User: The target is a YcfA-like protein from Bacillota.

Target sequence: MGKFEKLLKRFNQHPVPLDISYQEAARLLLVIGCSMRKRSGSHRVFTYLGYSKLIVLMENENLRPYQVQDIKDLLKYIGIKAR

Starting minibinder: GRRLRRARREARIFRDFLRLLAKSMSGRASRAFRRFARRAKRIANAPAASARRLRRALRRLFRRVRRFFRRNGLPRPLQSLRNLRRAFFGREDQ

Co-folded model of the target and the binder:
Amino acid sequence: MGKFEKLLKRFNQHPVPLDISYQEAARLLLVIGCSMRKRSGSHRVFTYLGYSKLIVLMENENLRPYQVQDIKDLLKYIGIKAR
Amino acid sequence: GRRLRRARREARIFRDFLRLLAKSMSGRASRAFRRFARRAKRIANAPAASARRLRRALRRLFRRVRRFFRRNGLPRPLQSLRNLRRAFFGREDQ
Repeated sequence: MGKFEKLLKRFNQHPVPLDISYQEAARLLLVIGCSMRKRSGSHRVFTYLGYSKLIVLMENENLRPYQVQDIKDLLKYIGIKAR
Repeated sequence: GRRLRRARREARIFRDFLRLLAKSMSGRASRAFRRFARRAKRIANAPAASARRLRRALRRLFRRVRRFFRRNGLPRPLQSLRNLRRAFFGREDQ
């Protein structure tokens, strides 16, 4: 079973997981077609062409719940099943 | 060198994208994307390859996948395909 399949299942956990690393999330975002730009400090901004919301992650930090939800919303928008 | 490593990484990213698509689909479409993913894996692991050859093979695979999307009326993941192509090859004007 692939690492991304396992990651997508974790996105759907209840309660929202607190242990998703930046590296896992950033890789997923790049794989699904996001672009990344570095901003000051550890801020990493991911964009998806045609999608209005930016996804901002902090390098070296696990994802906060709102960041997990932001990624889930993007996956739904692009039509990639989380399960 | 650096160009070869980048080309291999890009092929692995595309492989992972195709695997995600296969999971998101059923039946014939899922099987097709698993086959595309195996092709991307072979490109990523090709021995004694130049970066140019790997990128050419990857570009051909992109075209096949795009045609599959269009022929089968698949929705928004086509935008992800366009995004990845832009990221890997930069300008399409060459």

Advisor: Every structure and outcome discussed here is a prediction, and none comes from a measurement.

User: What does A87N do to the binder?

Advisor: A87N scores above the starting sequence and becomes the working design. Ala87, on binder helix 4, has no stable contact with the target. The longer, polar asparagine hydrogen-bonds to target Ser35 and the backbone of target Cys34. These bonds probably outweigh the contacts lost at binder Lys23, Ser24 and Arg76.

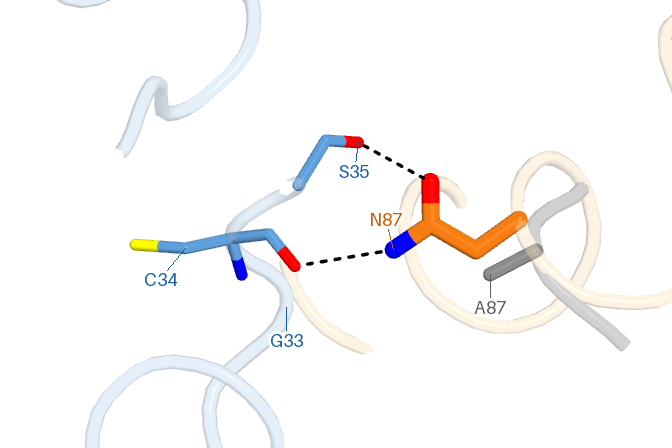
A87N beside target Gly33, Cys34 and Ser35, with the old side chain gray, the new one orange and target residues blue. Each close-up shows one of several predicted models, with close polar atoms joined by dashes; only those that persist from model to model count as bonds in the text.

User: How does F17W+Q79F+N83L fare?

Advisor: The calculation strongly disfavors this mutant. In the working design, binder Phe17 grazes target Val31, binder Gln79 rests against target Tyr48, and binder Asn83 hydrogen-bonds to the backbone of target Gly33. Leucine's side chain cannot make that bond, and the larger rings may crowd the interface. The mutant has no reliably predicted binding mode, so both explanations are tentative.

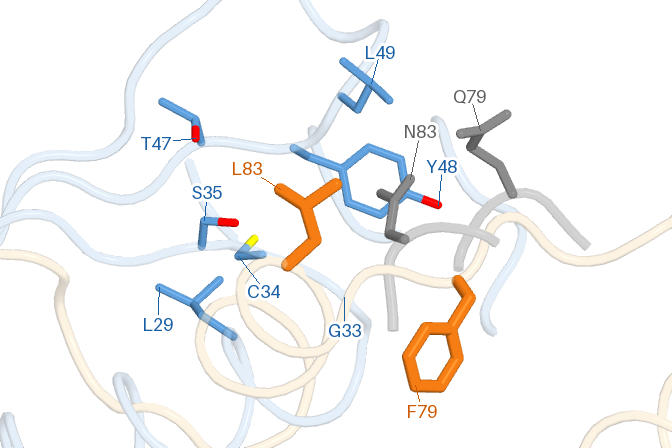
N83L and Q79F overlaid on the earlier design's pose, near target Gly33, Tyr48 and Leu49.

User: And R12A+N83Q+L84A?

Advisor: Predicted affinity decreases sharply. Binder Asn83 and Leu84 both lie against target Gly33, while binder Arg12 only brushes target Arg27. Glycine lets a partner come close to the backbone, so lengthening one neighbor and shortening the other may spoil a snug fit. The new complex is too uncertain to confirm this.

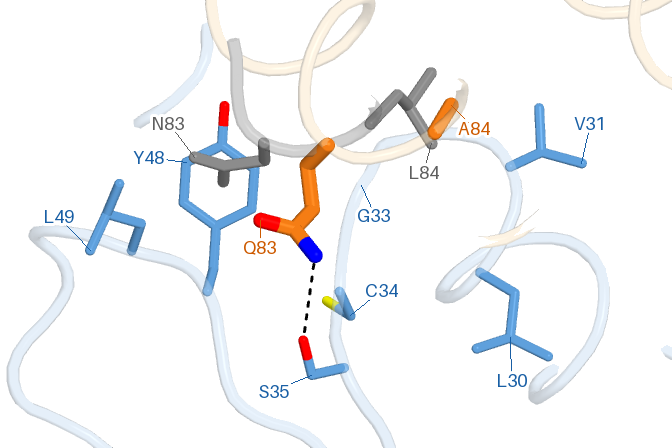
N83Q and L84A with target Val31, Gly33 and Tyr48.

User: What about I13K+L20I+L84F+R86E?

Advisor: It is expected to be a much weaker binder. Ile13, on binder helix 1, sits against target Val31, and lysine would bring a charge to that nonpolar contact. The other swaps reshape binder Leu20 beside a hydrophobic patch, put a ring by target Gly33 and reverse a charge near target Leu49. Without a dependable structure, no single swap can be blamed.

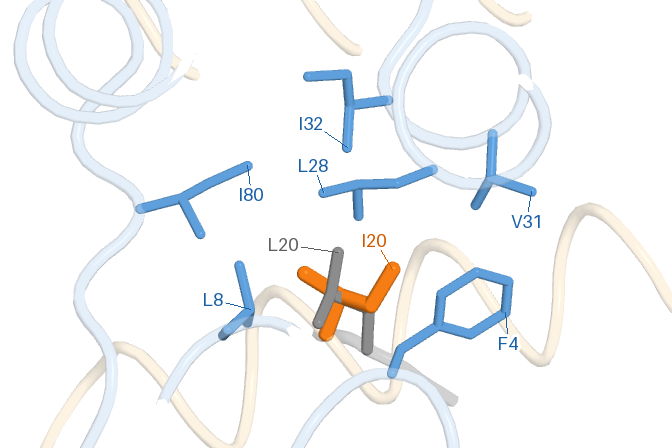
L20I among target Phe4, Leu8, Leu28, Ile32 and Ile80.

User: How does I13V+D16S+N87D compare?

Advisor: It scores far below the working design. Binder Asp16 forms a salt bridge with target Arg27 and leans on target Phe4 and Val31. Serine removes its charge, while valine shortens binder Ile13. At binder position 87, aspartate lacks the amide hydrogens that asparagine can donate to a backbone carbonyl. Any of these could matter, as the mutant cannot be placed with confidence.

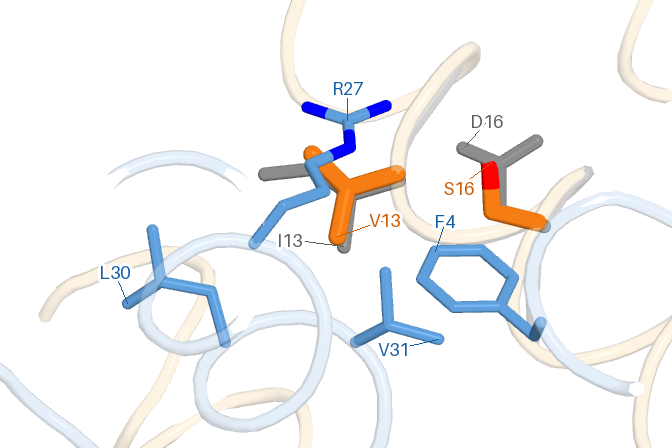
D16S and I13V superimposed on the earlier design's pose, with target Phe4, Arg27 and Val31.

User: What happens with K23S+S24T+M25F+S26P?

Advisor: Predicted affinity increases, and all four swaps join A87N in the working design. At the end of binder helix 1, Ser23 settles against target Glu5, which the lysine only skimmed. Binder Thr24 gains light contact with target Ile80, Lys81 and Arg83, and binder Leu20 now meets target Leu8. Binder Phe25 and Pro26, in the following loop, make no lasting target contact. The helix end may be better seated, though the credit belongs to the group.

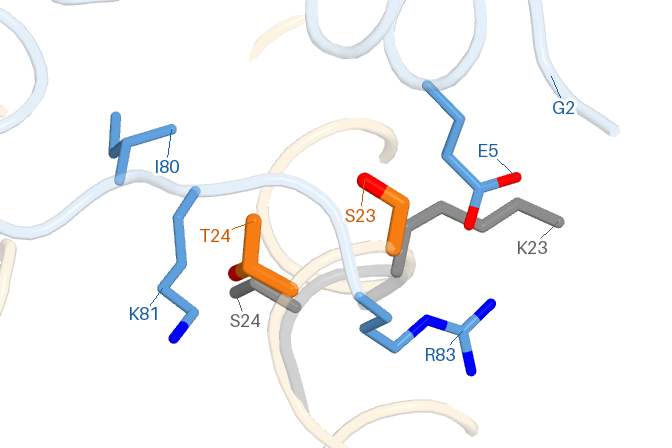
K23S and S24T near target Glu5, Ile80, Lys81 and Arg83.

User: What is the prediction for R9K+R15I+L20H+T24I?

Advisor: This combination is heavily disfavored by the calculation. Binder Leu20 nestles against target Leu8 and Ile80, a greasy surface that probably suits polar histidine poorly. Removing binder Arg15 should ease repulsion from target Arg27, but any such benefit fails to rescue the mutant. Its own contacts cannot be reliably modelled.

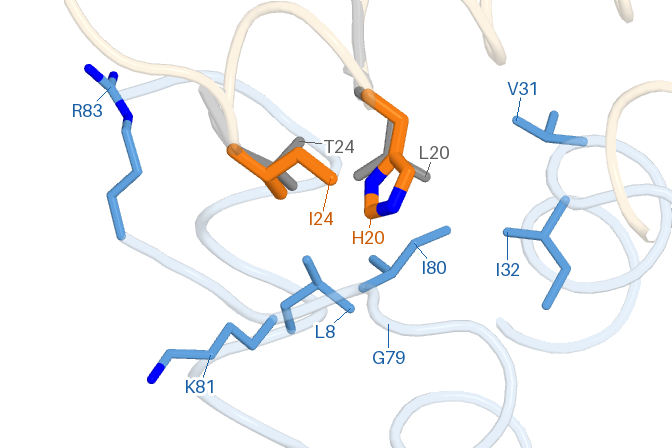
T24I and L20H laid over the earlier design's pose, beside target Leu8, Ile80 and Lys81.

User: And R12Q+N83F+R86D?

Advisor: A far weaker binder is expected. Phenylalanine may be too bulky where binder Asn83 approaches target Gly33, and aspartate replaces the long binder Arg86 near target Leu49 with a short acid. Binder Arg12 has little contact to lose. No trustworthy arrangement emerges for the mutant, so the cause stays open.

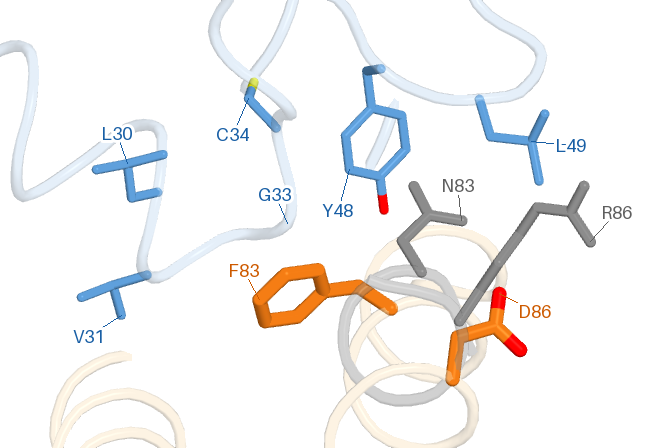
N83F and R86D with target Gly33, Tyr48 and Leu49.

User: What does R76K do?

Advisor: R76K scores level with the working design and is not kept. On binder helix 4, the arginine lightly touches target Ile78 and Gly79, whereas lysine rests more firmly on that isoleucine. Both are long and positively charged, which may make them interchangeable here.

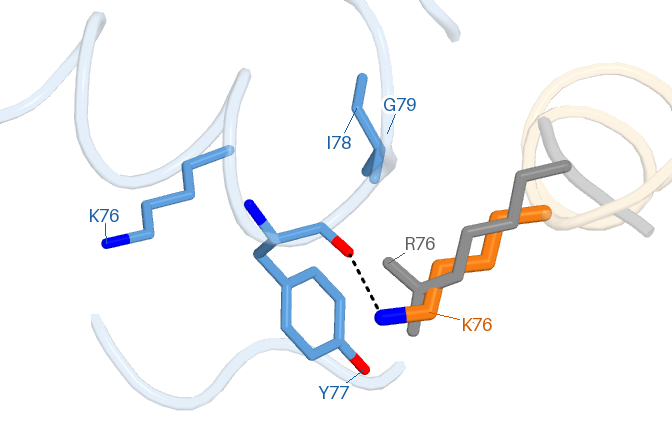
R76K beside target Lys76, Tyr77, Ile78 and Gly79.

User: How about P77Q?

Advisor: Predicted affinity is essentially unchanged, so the working design stays. Binder Pro77 just reaches target Ile78 and Ile80, while glutamine hydrogen-bonds to the backbone of target Ile78 and Gly79. Binder Leu20 and Ser23 also gain contacts, although binder Arg12 comes near the like-charged target Arg27. Extra hydrogen bonds need not bring a net gain, perhaps because they replace bonds to water.

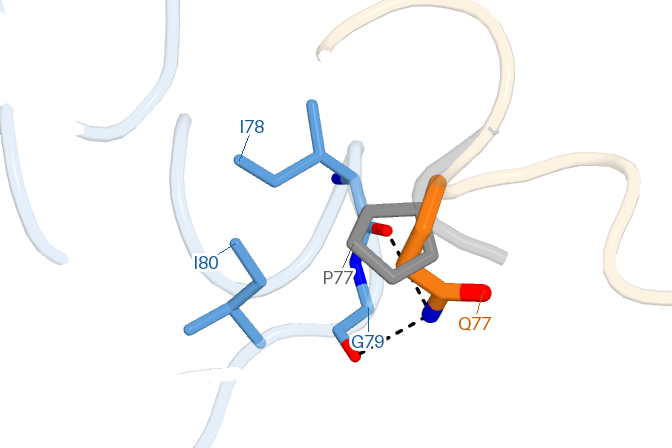
P77Q next to target Ile78, Gly79 and Ile80.

User: What about R12A alone?

Advisor: The calculation has no real preference, and the swap is left out. Arginine and alanine at this binder position both make only glancing contact with target Arg27. This suggests that the large drop for R12A+N83Q+L84A comes from its helix 4 swaps, although the background sequence differs.

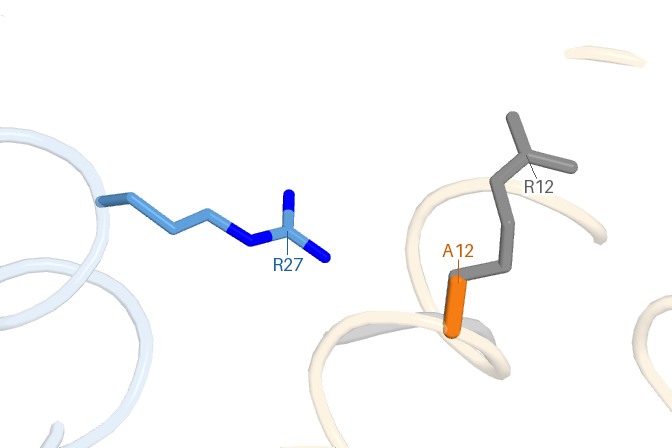
R12A with target Arg27.

User: How does D16Y+F17V+R34Q do?

Advisor: It scores far below the working design. Tyrosine cannot keep the salt bridge from binder Asp16 to target Arg27, and may be too large beside target Phe4. Valine offers less surface than binder Phe17 for covering target Val31. Arg34, on binder helix 2, has no persistent target contact, so the helix 1 swaps are likelier causes, though the mutant's placement is unresolved.

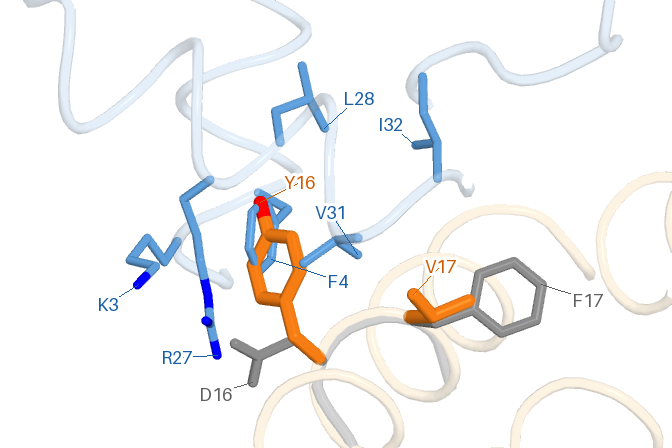
D16Y and F17V overlaid on the earlier design's pose, near target Phe4, Arg27 and Val31.

User: And R9D+P77Q+S80A?

Advisor: This mutant is favored by the calculation and becomes the working design. Binder Arg9 has no steady partner, but Asp9 forms a salt bridge with target Arg27. That target arginine now also contacts binder Ile13 and is no longer close to binder Arg15, though it loses its bridge to binder Asp16.

Binder Gln77 again bonds to the backbone of target Ile78 and Gly79. Binder Ala80 gives up serine's side-chain bonds to target Ile32 and Tyr48, but keeps a backbone bond to the tyrosine and sits against it. Since P77Q alone is neutral, the gain presumably needs R9D, S80A or both, with better charge pairing one plausible reason.

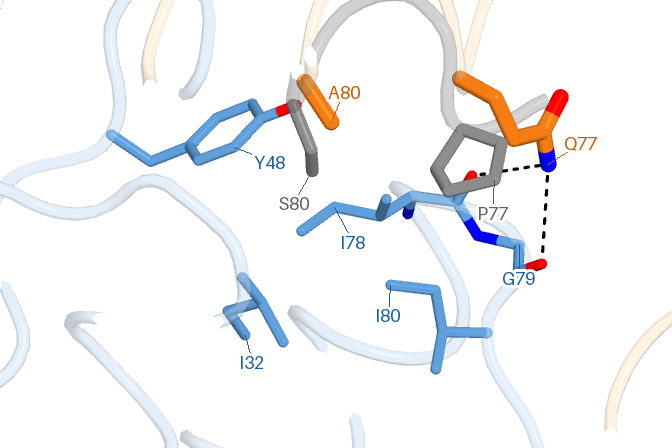
S80A and P77Q with target Ile32, Tyr48, Ile78 and Gly79.

User: What does F17M+T24E+Q79I give?

Advisor: Predicted affinity decreases steeply. Binder Thr24 hydrogen-bonds to the backbone of target Lys81, whereas glutamate only grazes that loop. Binder Met17 fits against target Val31 and Ile32, and binder position 79 remains marginal. Meanwhile binder Leu20 loses its packing with target Phe4 and Leu8, and binder Gln77 its bond to target Ile78. These losses seem to outweigh the gains, which include a restored salt bridge at binder Asp16.

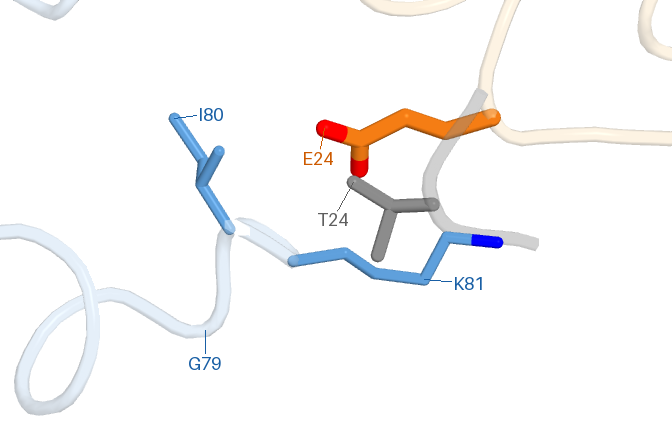
T24E beside target Gly79, Ile80 and Lys81.

User: How does I13M+L21F+N83S+R86K fare?

Advisor: It is expected to be a weaker binder and is set aside. Binder Met13 additionally reaches target Leu30, and binder Phe21 keeps leucine's contact with target Ile80. However, binder Ser83 and Lys86 both let go of target Leu49, including the bond that asparagine makes to its backbone. Binder Gln77 also loses its bonds to the target backbone. A looser helix 4 may explain the decline.

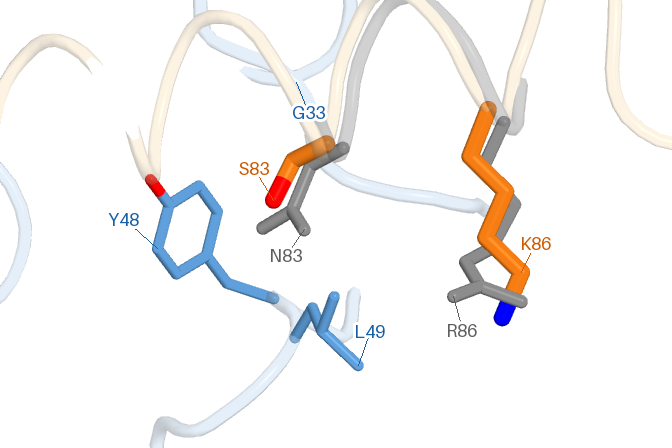
N83S and R86K near target Gly33, Tyr48 and Leu49.

User: What about G1S?

Advisor: G1S scores about the same as the working design and is not adopted. Neither residue at the binder's N-terminus engages the target. Binder Ser23 trades a hydrogen bond with target Glu5 for one with the backbone of target Lys81, to no evident effect.

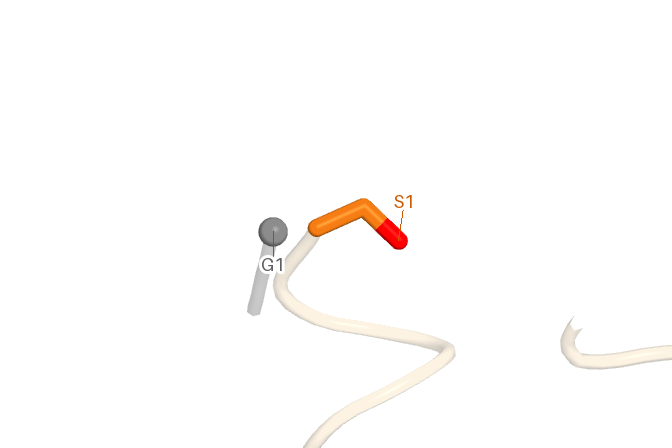
G1S, with no target residue close enough to be drawn.

User: Which design is best overall?

Advisor: The one combining A87N, K23S+S24T+M25F+S26P and R9D+P77Q+S80A. It scores far above the start, and its interface is predicted with confidence.

Final sequence: GRRLRRARDEARIFRDFLRLLASTFPGRASRAFRRFARRAKRIANAPAASARRLRRALRRLFRRVRRFFRRNGLPRQLQALRNLRRNFFGREDQ

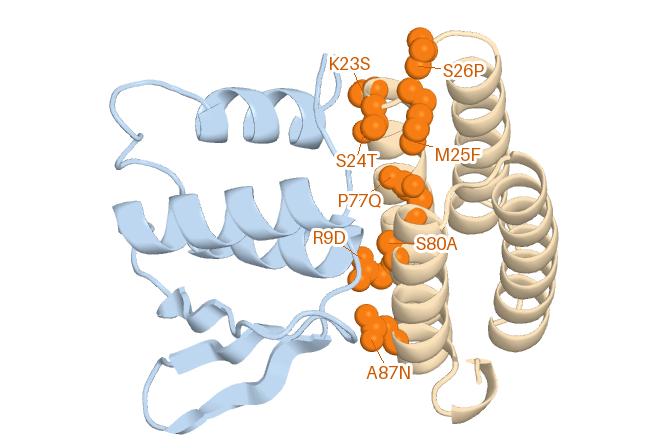
The whole final complex, with the target pale blue, the binder pale orange and side chains that differ from the start as orange spheres.

User: What does this target want from a binder?

Advisor: The predictions favor hydrophobic packing flanked by polar contacts, many to the target's backbone. On binder helix 1, aliphatic Ile13, Leu20 and Leu21 cover target Val31, Phe4, Leu8 and Ile80, with the binder's compact Asp16 alongside. An acid at binder position 9 pairs with target Arg27, and small hydroxyl side chains at binder positions 23 and 24 bond to target Glu5 and the Lys81 backbone.

On binder helix 4, the favored design has amides at positions 77, 83 and 87, reaching the target backbone at Ile78 and Gly79, at Leu49, and at Gly33 and Cys34, respectively. Small binder Ala80 fits against target Tyr48 and binder Leu84 covers target Gly33, while the binder's long Arg76 and Arg86 lie on target Ile78 and Leu49.

The predictions argue against polar replacements for binder Ile13 or Leu20, reshaping binder Asp16, Phe17, Asn83 or Leu84, and acids at binder positions 24, 86 or 87. Each of these warnings comes from mutants with several swaps, so none is established for one position alone.